Minibinder design against a Sordariomycetes short chain dehydrogenase

The target is a short chain dehydrogenase from Sordariomycetes.

Target sequence: MAVDYWLQNRDTEGNLLWVSSMGGYVHSIQTPFYFASKAAILSVVKSLQGLKELVGIRNSVICPGPTRTPLFDQEFCRDRLPVNDLALSTENLADAMMKLLTEEQYGNGNILEIMMTGSRDHPQVHQKEVQLEVLYPTASPMGAGTKAMEEELNFMRMVAQQGMRSTCAPEGKH

Starting binder sequence: NDDDDEILFAQVMLAIALYVKIGGISFEEVFEELEESGFTVERDEDEITVTIRSDDKTRLTVTVDKDGTVIIWLARKR

Every structure and every effect on binding described here comes from computation, not experiment.

The first trial changes binder alanine 15 to arginine and valine 64 to isoleucine, and is predicted to be neutral. Neither position touches the target steadily before or after. The binder shifts, and its first helix trades contacts: Met13 leaves target Thr90 and Ala94, while Leu14 reaches target Thr90. The starting sequence remains the working design.

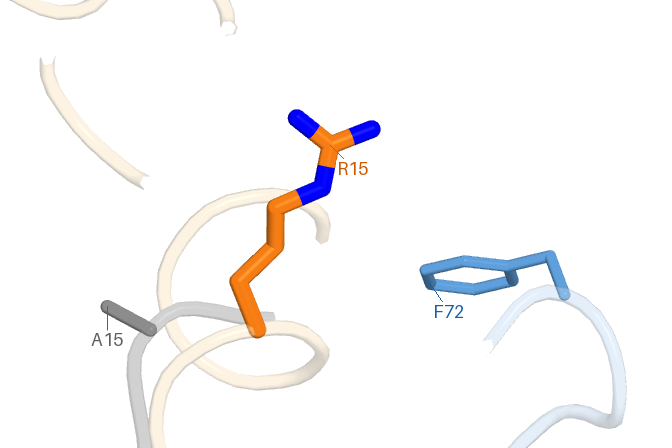
Alanine 15 to arginine near target Phe72, with the old binder overlaid on the new pose (old side chain gray, new orange, target residues blue). Dashes in these pictures mark polar contacts in a single prediction; the text goes by what most predictions agree on, which may be fewer bonds.

Replacing isoleucine 16 with alanine and arginine 76 with glutamine also leaves predicted stability about the same. Binder Gln76 keeps the hydrogen bond to target Glu13, which runs between backbones and needs no particular side chain. Ala16 loses the packing against target Met97, but the binder moves and brings Ile25 against target Phe76, perhaps compensating. Neither replacement is kept.

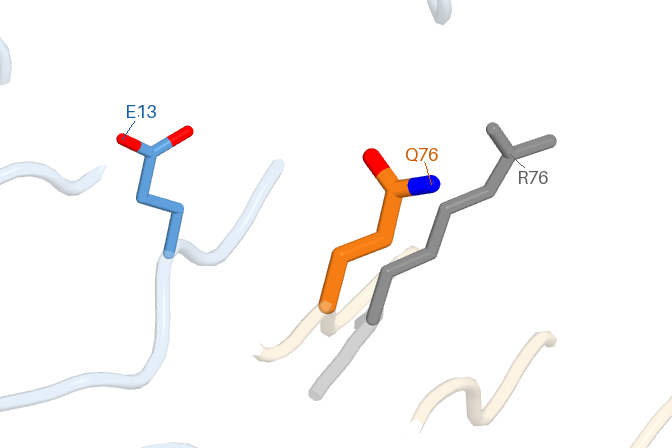
Arginine 76 to glutamine, beside target Glu13.

Changing lysine 21 to leucine and isoleucine 72 to valine is predicted to stabilize the complex. Binder Lys21 had no steady contact, whereas leucine grazes target Phe72 and Phe76, rings that plausibly suit a nonpolar neighbor. Val72, in the binder's fourth strand, gives up packing on target Leu17 but holds the backbone hydrogen bond to it. Their separate contributions are unknown, and both enter the working design.

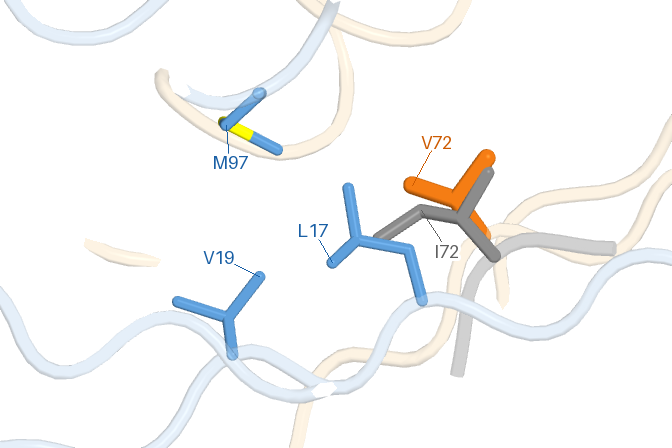
Isoleucine 72 to valine, with target Leu17, Val19 and Met97.

Next come leucine 8 to proline and glycine 68 to alanine, a pair predicted to be deleterious. In the working design, binder Leu8 rests on target Met98 and Leu101. Proline loses that hydrophobic contact and tends to disrupt helices, which may explain the shifted pose. Binder Ala68 retains the backbone hydrogen bond to target Lys38, though it could still share the blame. Both are discarded.

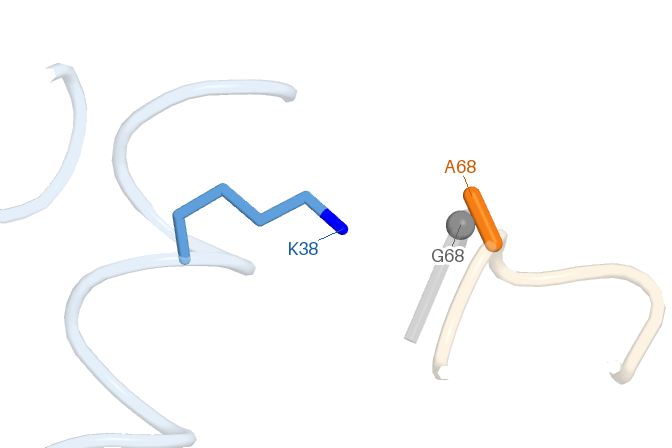
Glycine 68 to alanine, beside target Lys38.

Isoleucine 22 to leucine with glycine 24 to serine is predicted to be beneficial. At the end of the binder's helix, Ser24 forms a hydrogen bond to target Arg80 where glycine had no steady contact. A small polar residue suits arginine's hydrogen bond donors, making this a plausible source of the gain. Position 22 has no steady contact either way but may contribute indirectly. Both are carried forward.

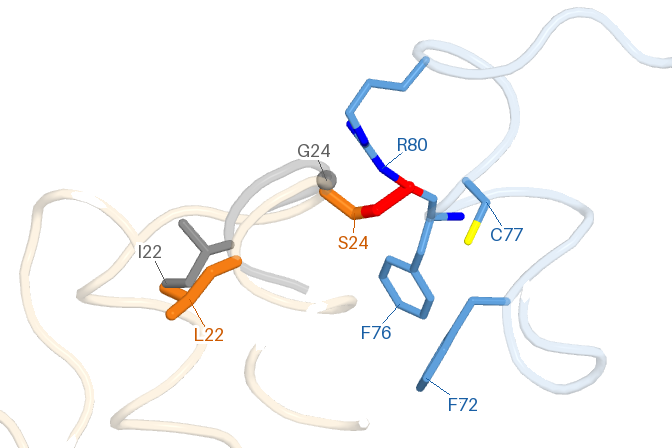
Glycine 24 to serine and isoleucine 22 to leucine, with target Phe72, Phe76, Cys77 and Arg80.

A trial of aspartate 5 to arginine and alanine 75 to glycine is predicted to stabilize the complex. Binder Arg5 packs against target Met98, which the shorter aspartate only brushed. Gly75 gives up alanine's contact with target Trp6, yet nearby binder Ile71 gains target Leu16, and binder Trp73 gains target Gly14 and Asn15. Removing the methyl group may let the strand settle closer. The working design takes both replacements.

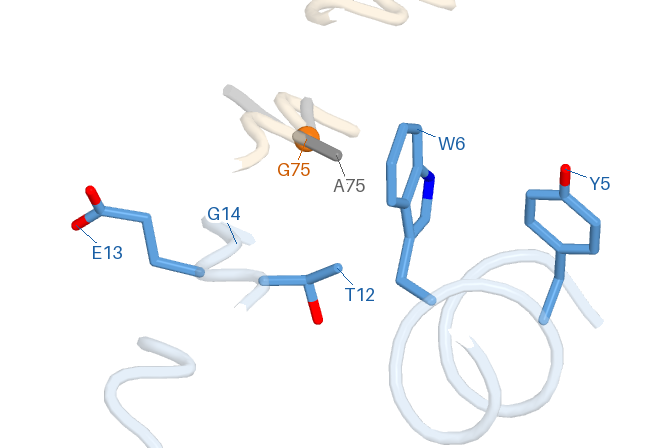
Alanine 75 to glycine, with target Tyr5, Trp6, Thr12, Glu13 and Gly14.

With aspartate 2 to arginine and valine 70 to proline, the prediction is strongly deleterious. The complex can no longer be modelled confidently, so the new contacts are unknown. Binder Asp2 had no steady partner, while Val70 both packed on target Val19 and paired with its backbone. Proline lacks the amide hydrogen used in strand pairing, making it the likelier cause. The working design stands.

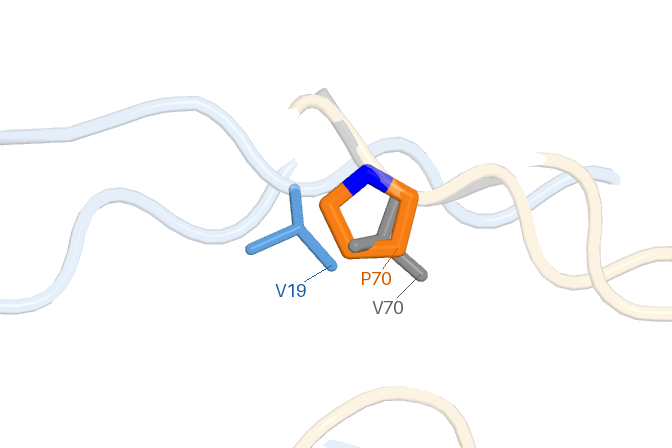
Valine 70 to proline, beside target Val19.

Alanine 15 to arginine returns alongside isoleucine 25 to glutamate, and the pair is predicted to destabilize the complex greatly. Binder position 15 loses a faint touch on target Met97, and loop position 25 has no steady contact before or after. The larger change lies elsewhere: the pose shifts, taking binder Arg5 off target Met98 and Leu8 off both Met98 and Leu101. Since Arg15 was tolerated earlier, the glutamate or the changed surroundings may be responsible. Neither is retained.

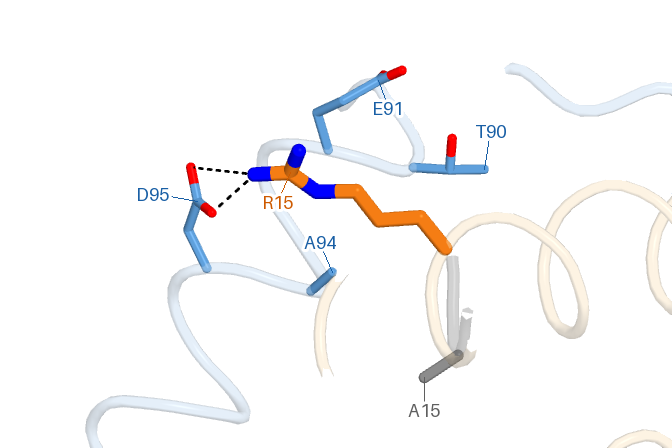
Alanine 15 to arginine, with the old binder overlaid on the new pose, near target Thr90, Glu91, Ala94 and Asp95.

Substituting valine 72 to tryptophan and tryptophan 73 to tyrosine carries a large predicted cost in stability. Binder Trp72 adds packing on target Leu17 and Met97, but the smaller ring of Tyr73 keeps only target Gly14 and Leu16, losing Ala2, Trp6 and Asn15. Binder Arg5, Leu8 and Tyr19 also lose contacts, suggesting that bulk at 72 crowds the neighboring helix. The pair is dropped.

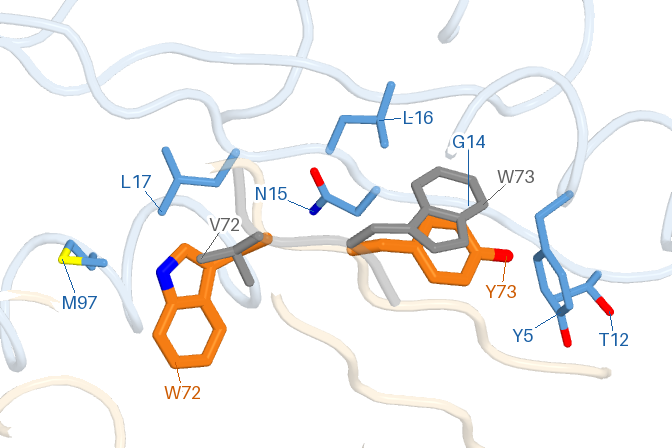
Tryptophan 73 to tyrosine and valine 72 to tryptophan, with target residues including Gly14, Leu16, Leu17 and Met97.

Glycine 23 to serine and glycine 68 to asparagine are together predicted to be deleterious. Ser23 loses the backbone hydrogen bond that binder Gly23 made to target Arg80. Asn68 keeps its bond to target Lys38, but adjacent binder Asp67 slips off target Ser37. Glycine permits backbone shapes that other residues resist, which could matter at either site, so both glycines stay.

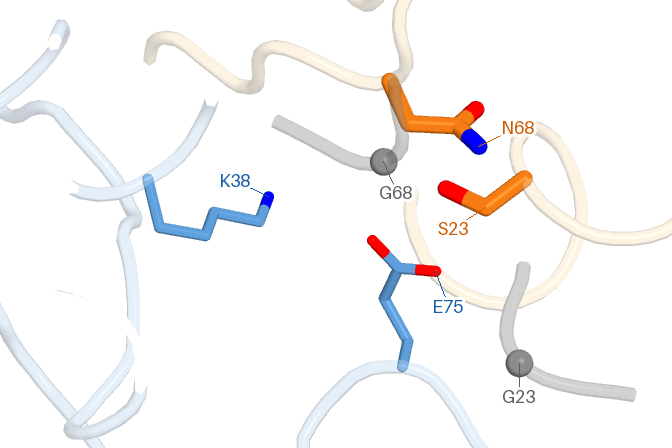
Glycine 68 to asparagine and glycine 23 to serine, with target Lys38 and Glu75.

Combining glycine 68 to asparagine with valine 70 to proline is predicted to destabilize the complex severely. The bond to target Lys38 survives, as do the packing and a backbone bond to target Val19, presumably through proline's carbonyl. Further along, binder Ile71 loses target Leu16 and binder Trp73 loses target Asn15. These modest losses do not fully explain the drop, although strand distortion would fit both proline 70 trials. Neither replacement is adopted.

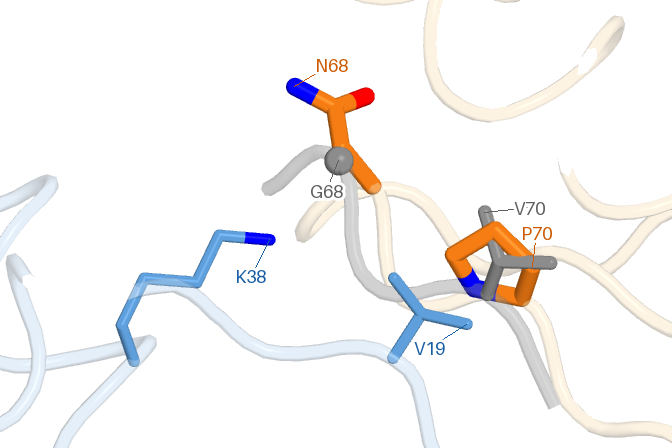
Valine 70 to proline and glycine 68 to asparagine, with target Val19 and Lys38.

The trial of alanine 15 to arginine with tyrosine 19 to leucine is predicted to be highly deleterious. Binder Tyr19 extends from the helix to target Val19 and Pro64, while the shorter leucine reaches neither. Arg15 again has no steady partner. The binder shifts, and its Arg5, Leu8 and Phe9 lose contacts around target Met98 and Leu101. The aromatic ring may help seat the helix, though arginine could share responsibility. The working design is unchanged.

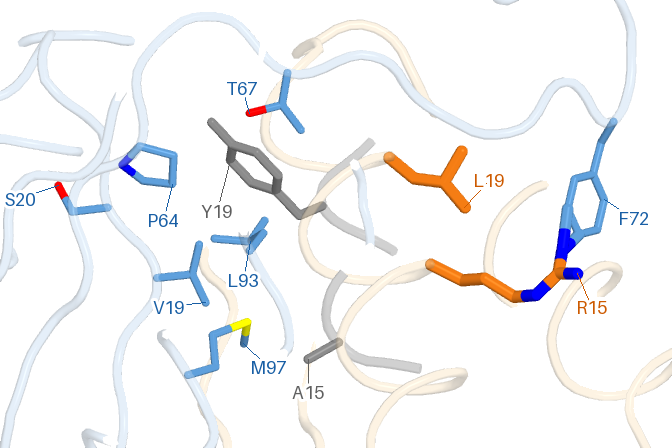
Tyrosine 19 to leucine and alanine 15 to arginine, with target residues including Val19, Pro64 and Met97.

Changing arginine 5 to glutamate and leucine 74 to aspartate is predicted to be neutral. Binder Glu5 still packs on target Met98, suggesting that reach matters more here than charge. Asp74 loses side-chain packing on target Asn15 but preserves the backbone hydrogen bond. With no gain, Arg5 and Leu74 remain.

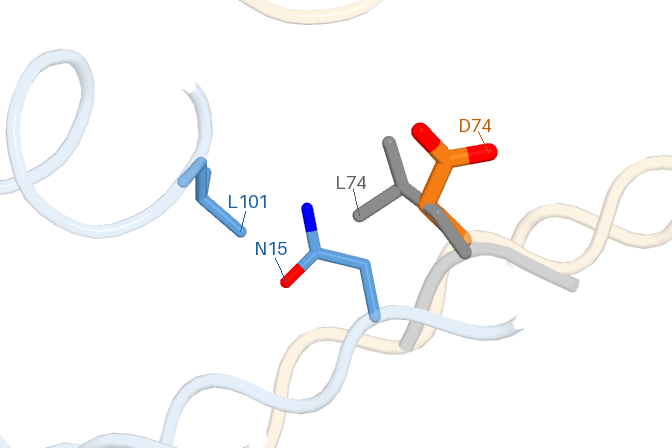
Leucine 74 to aspartate, with target Asn15 and Leu101.

Isoleucine 16 to methionine plus isoleucine 71 to threonine lowers the predicted stability of the complex. Binder Ile16 now sits against target Thr90, Leu93, Ala94 and Met97, and the flexible methionine holds none of them. Thr71 still touches target Leu16 and Trp18, but offers a hydroxyl to largely nonpolar partners. Either could be costly; alanine at 16 was tolerated earlier, when that position touched less of the target. Both isoleucines are kept.

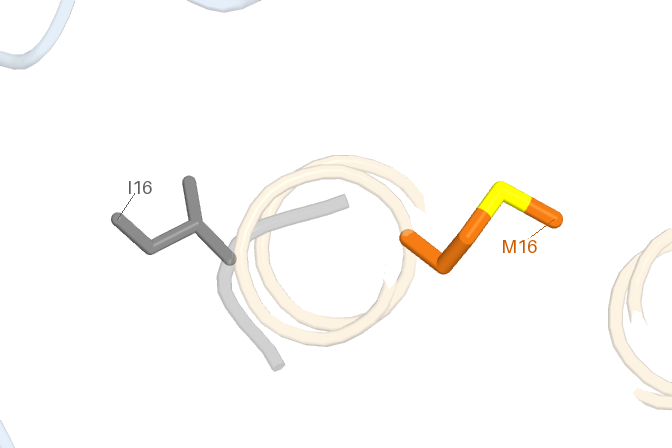
Isoleucine 16 to methionine, with the old binder overlaid on the new pose and no target residue close enough to draw.

For aspartate 4 to glutamate and aspartate 67 to asparagine, the predicted effect is neutral. Binder position 4 makes no steady contact in either form. In the loop, Asn67 reproduces aspartate's packing on target Ser37 and backbone hydrogen bond to target Lys38, so the negative charge appears dispensable. The working design stays as it is.

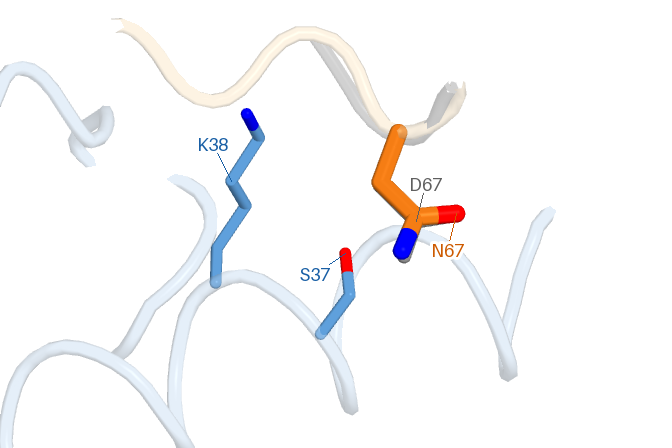
Aspartate 67 to asparagine, with target Ser37 and Lys38.

Threonine 69 to phenylalanine with valine 70 to methionine is predicted to destabilize the complex sharply. Binder Phe69 packs on target Ser37 and Ile41 but forfeits threonine's hydrogen bond to target Lys38. Met70 keeps valine's contacts with target Val19. The pose shifts, and binder Leu8, Tyr19 and Asp67 lose contacts, perhaps because larger side chains fit poorly where compact, strand-favoring ones sat. Both replacements are left out.

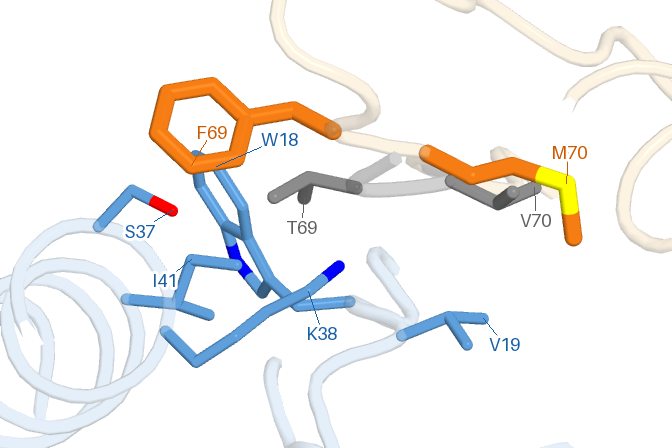
Threonine 69 to phenylalanine and valine 70 to methionine, with target Trp18, Val19, Ser37, Lys38 and Ile41.

The best design is the working design, carrying Arg5, Leu21, Leu22, Ser24, Val72 and Gly75. Its interface is confidently modelled, and it is predicted to bind far better than the start.

Final binder sequence: NDDDREILFAQVMLAIALYVLLGSISFEEVFEELEESGFTVERDEDEITVTIRSDDKTRLTVTVDKDGTVIVWLGRKR

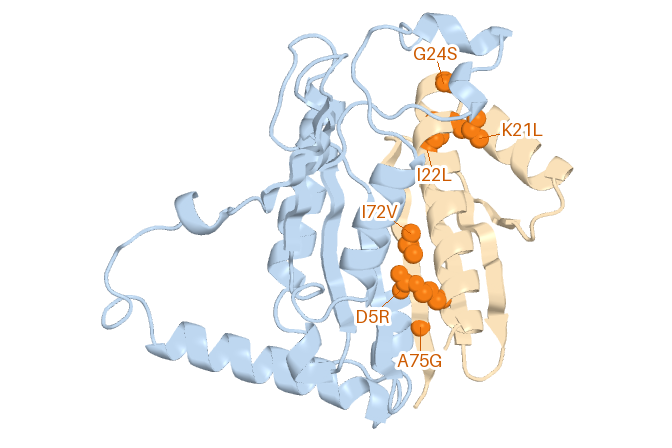
The final complex, with the target pale blue, the binder pale orange and side chains that differ from the start as orange spheres.

The predictions favor a binder strand whose positions 70, 72, 74, 76 and 78 pair with the target backbone from Val19 to Asp11. On that strand they favor compact valines at 70 and 72, nonpolar Ile71 against target Leu16 and Trp18, and the broad ring of Trp73 reaching target Trp6. Binder Gly68 and Thr69 supply hydrogen bonds to target Lys38, while positions 67, 74 and 76 appear more tolerant.

On the binder helix, they favor hydrophobic Leu8, Phe9, Val12 and Ile16 against the target surface from Thr90 to Leu101, with a long side chain at 5. Aromatic binder Tyr19 covers target Val19 and Pro64, and binder Val20 meets target Thr69 and Phe72. Small residues suit the helix end, where the final model shows binder Gly23, rather than Ser24, bonding to target Arg80.

The predictions argue against proline in either element, added bulk at binder 69, 70 or 72, smaller side chains at 19 or 73, and replacing Gly23 or Gly68. Because replacements came in pairs, each single-position preference remains an inference.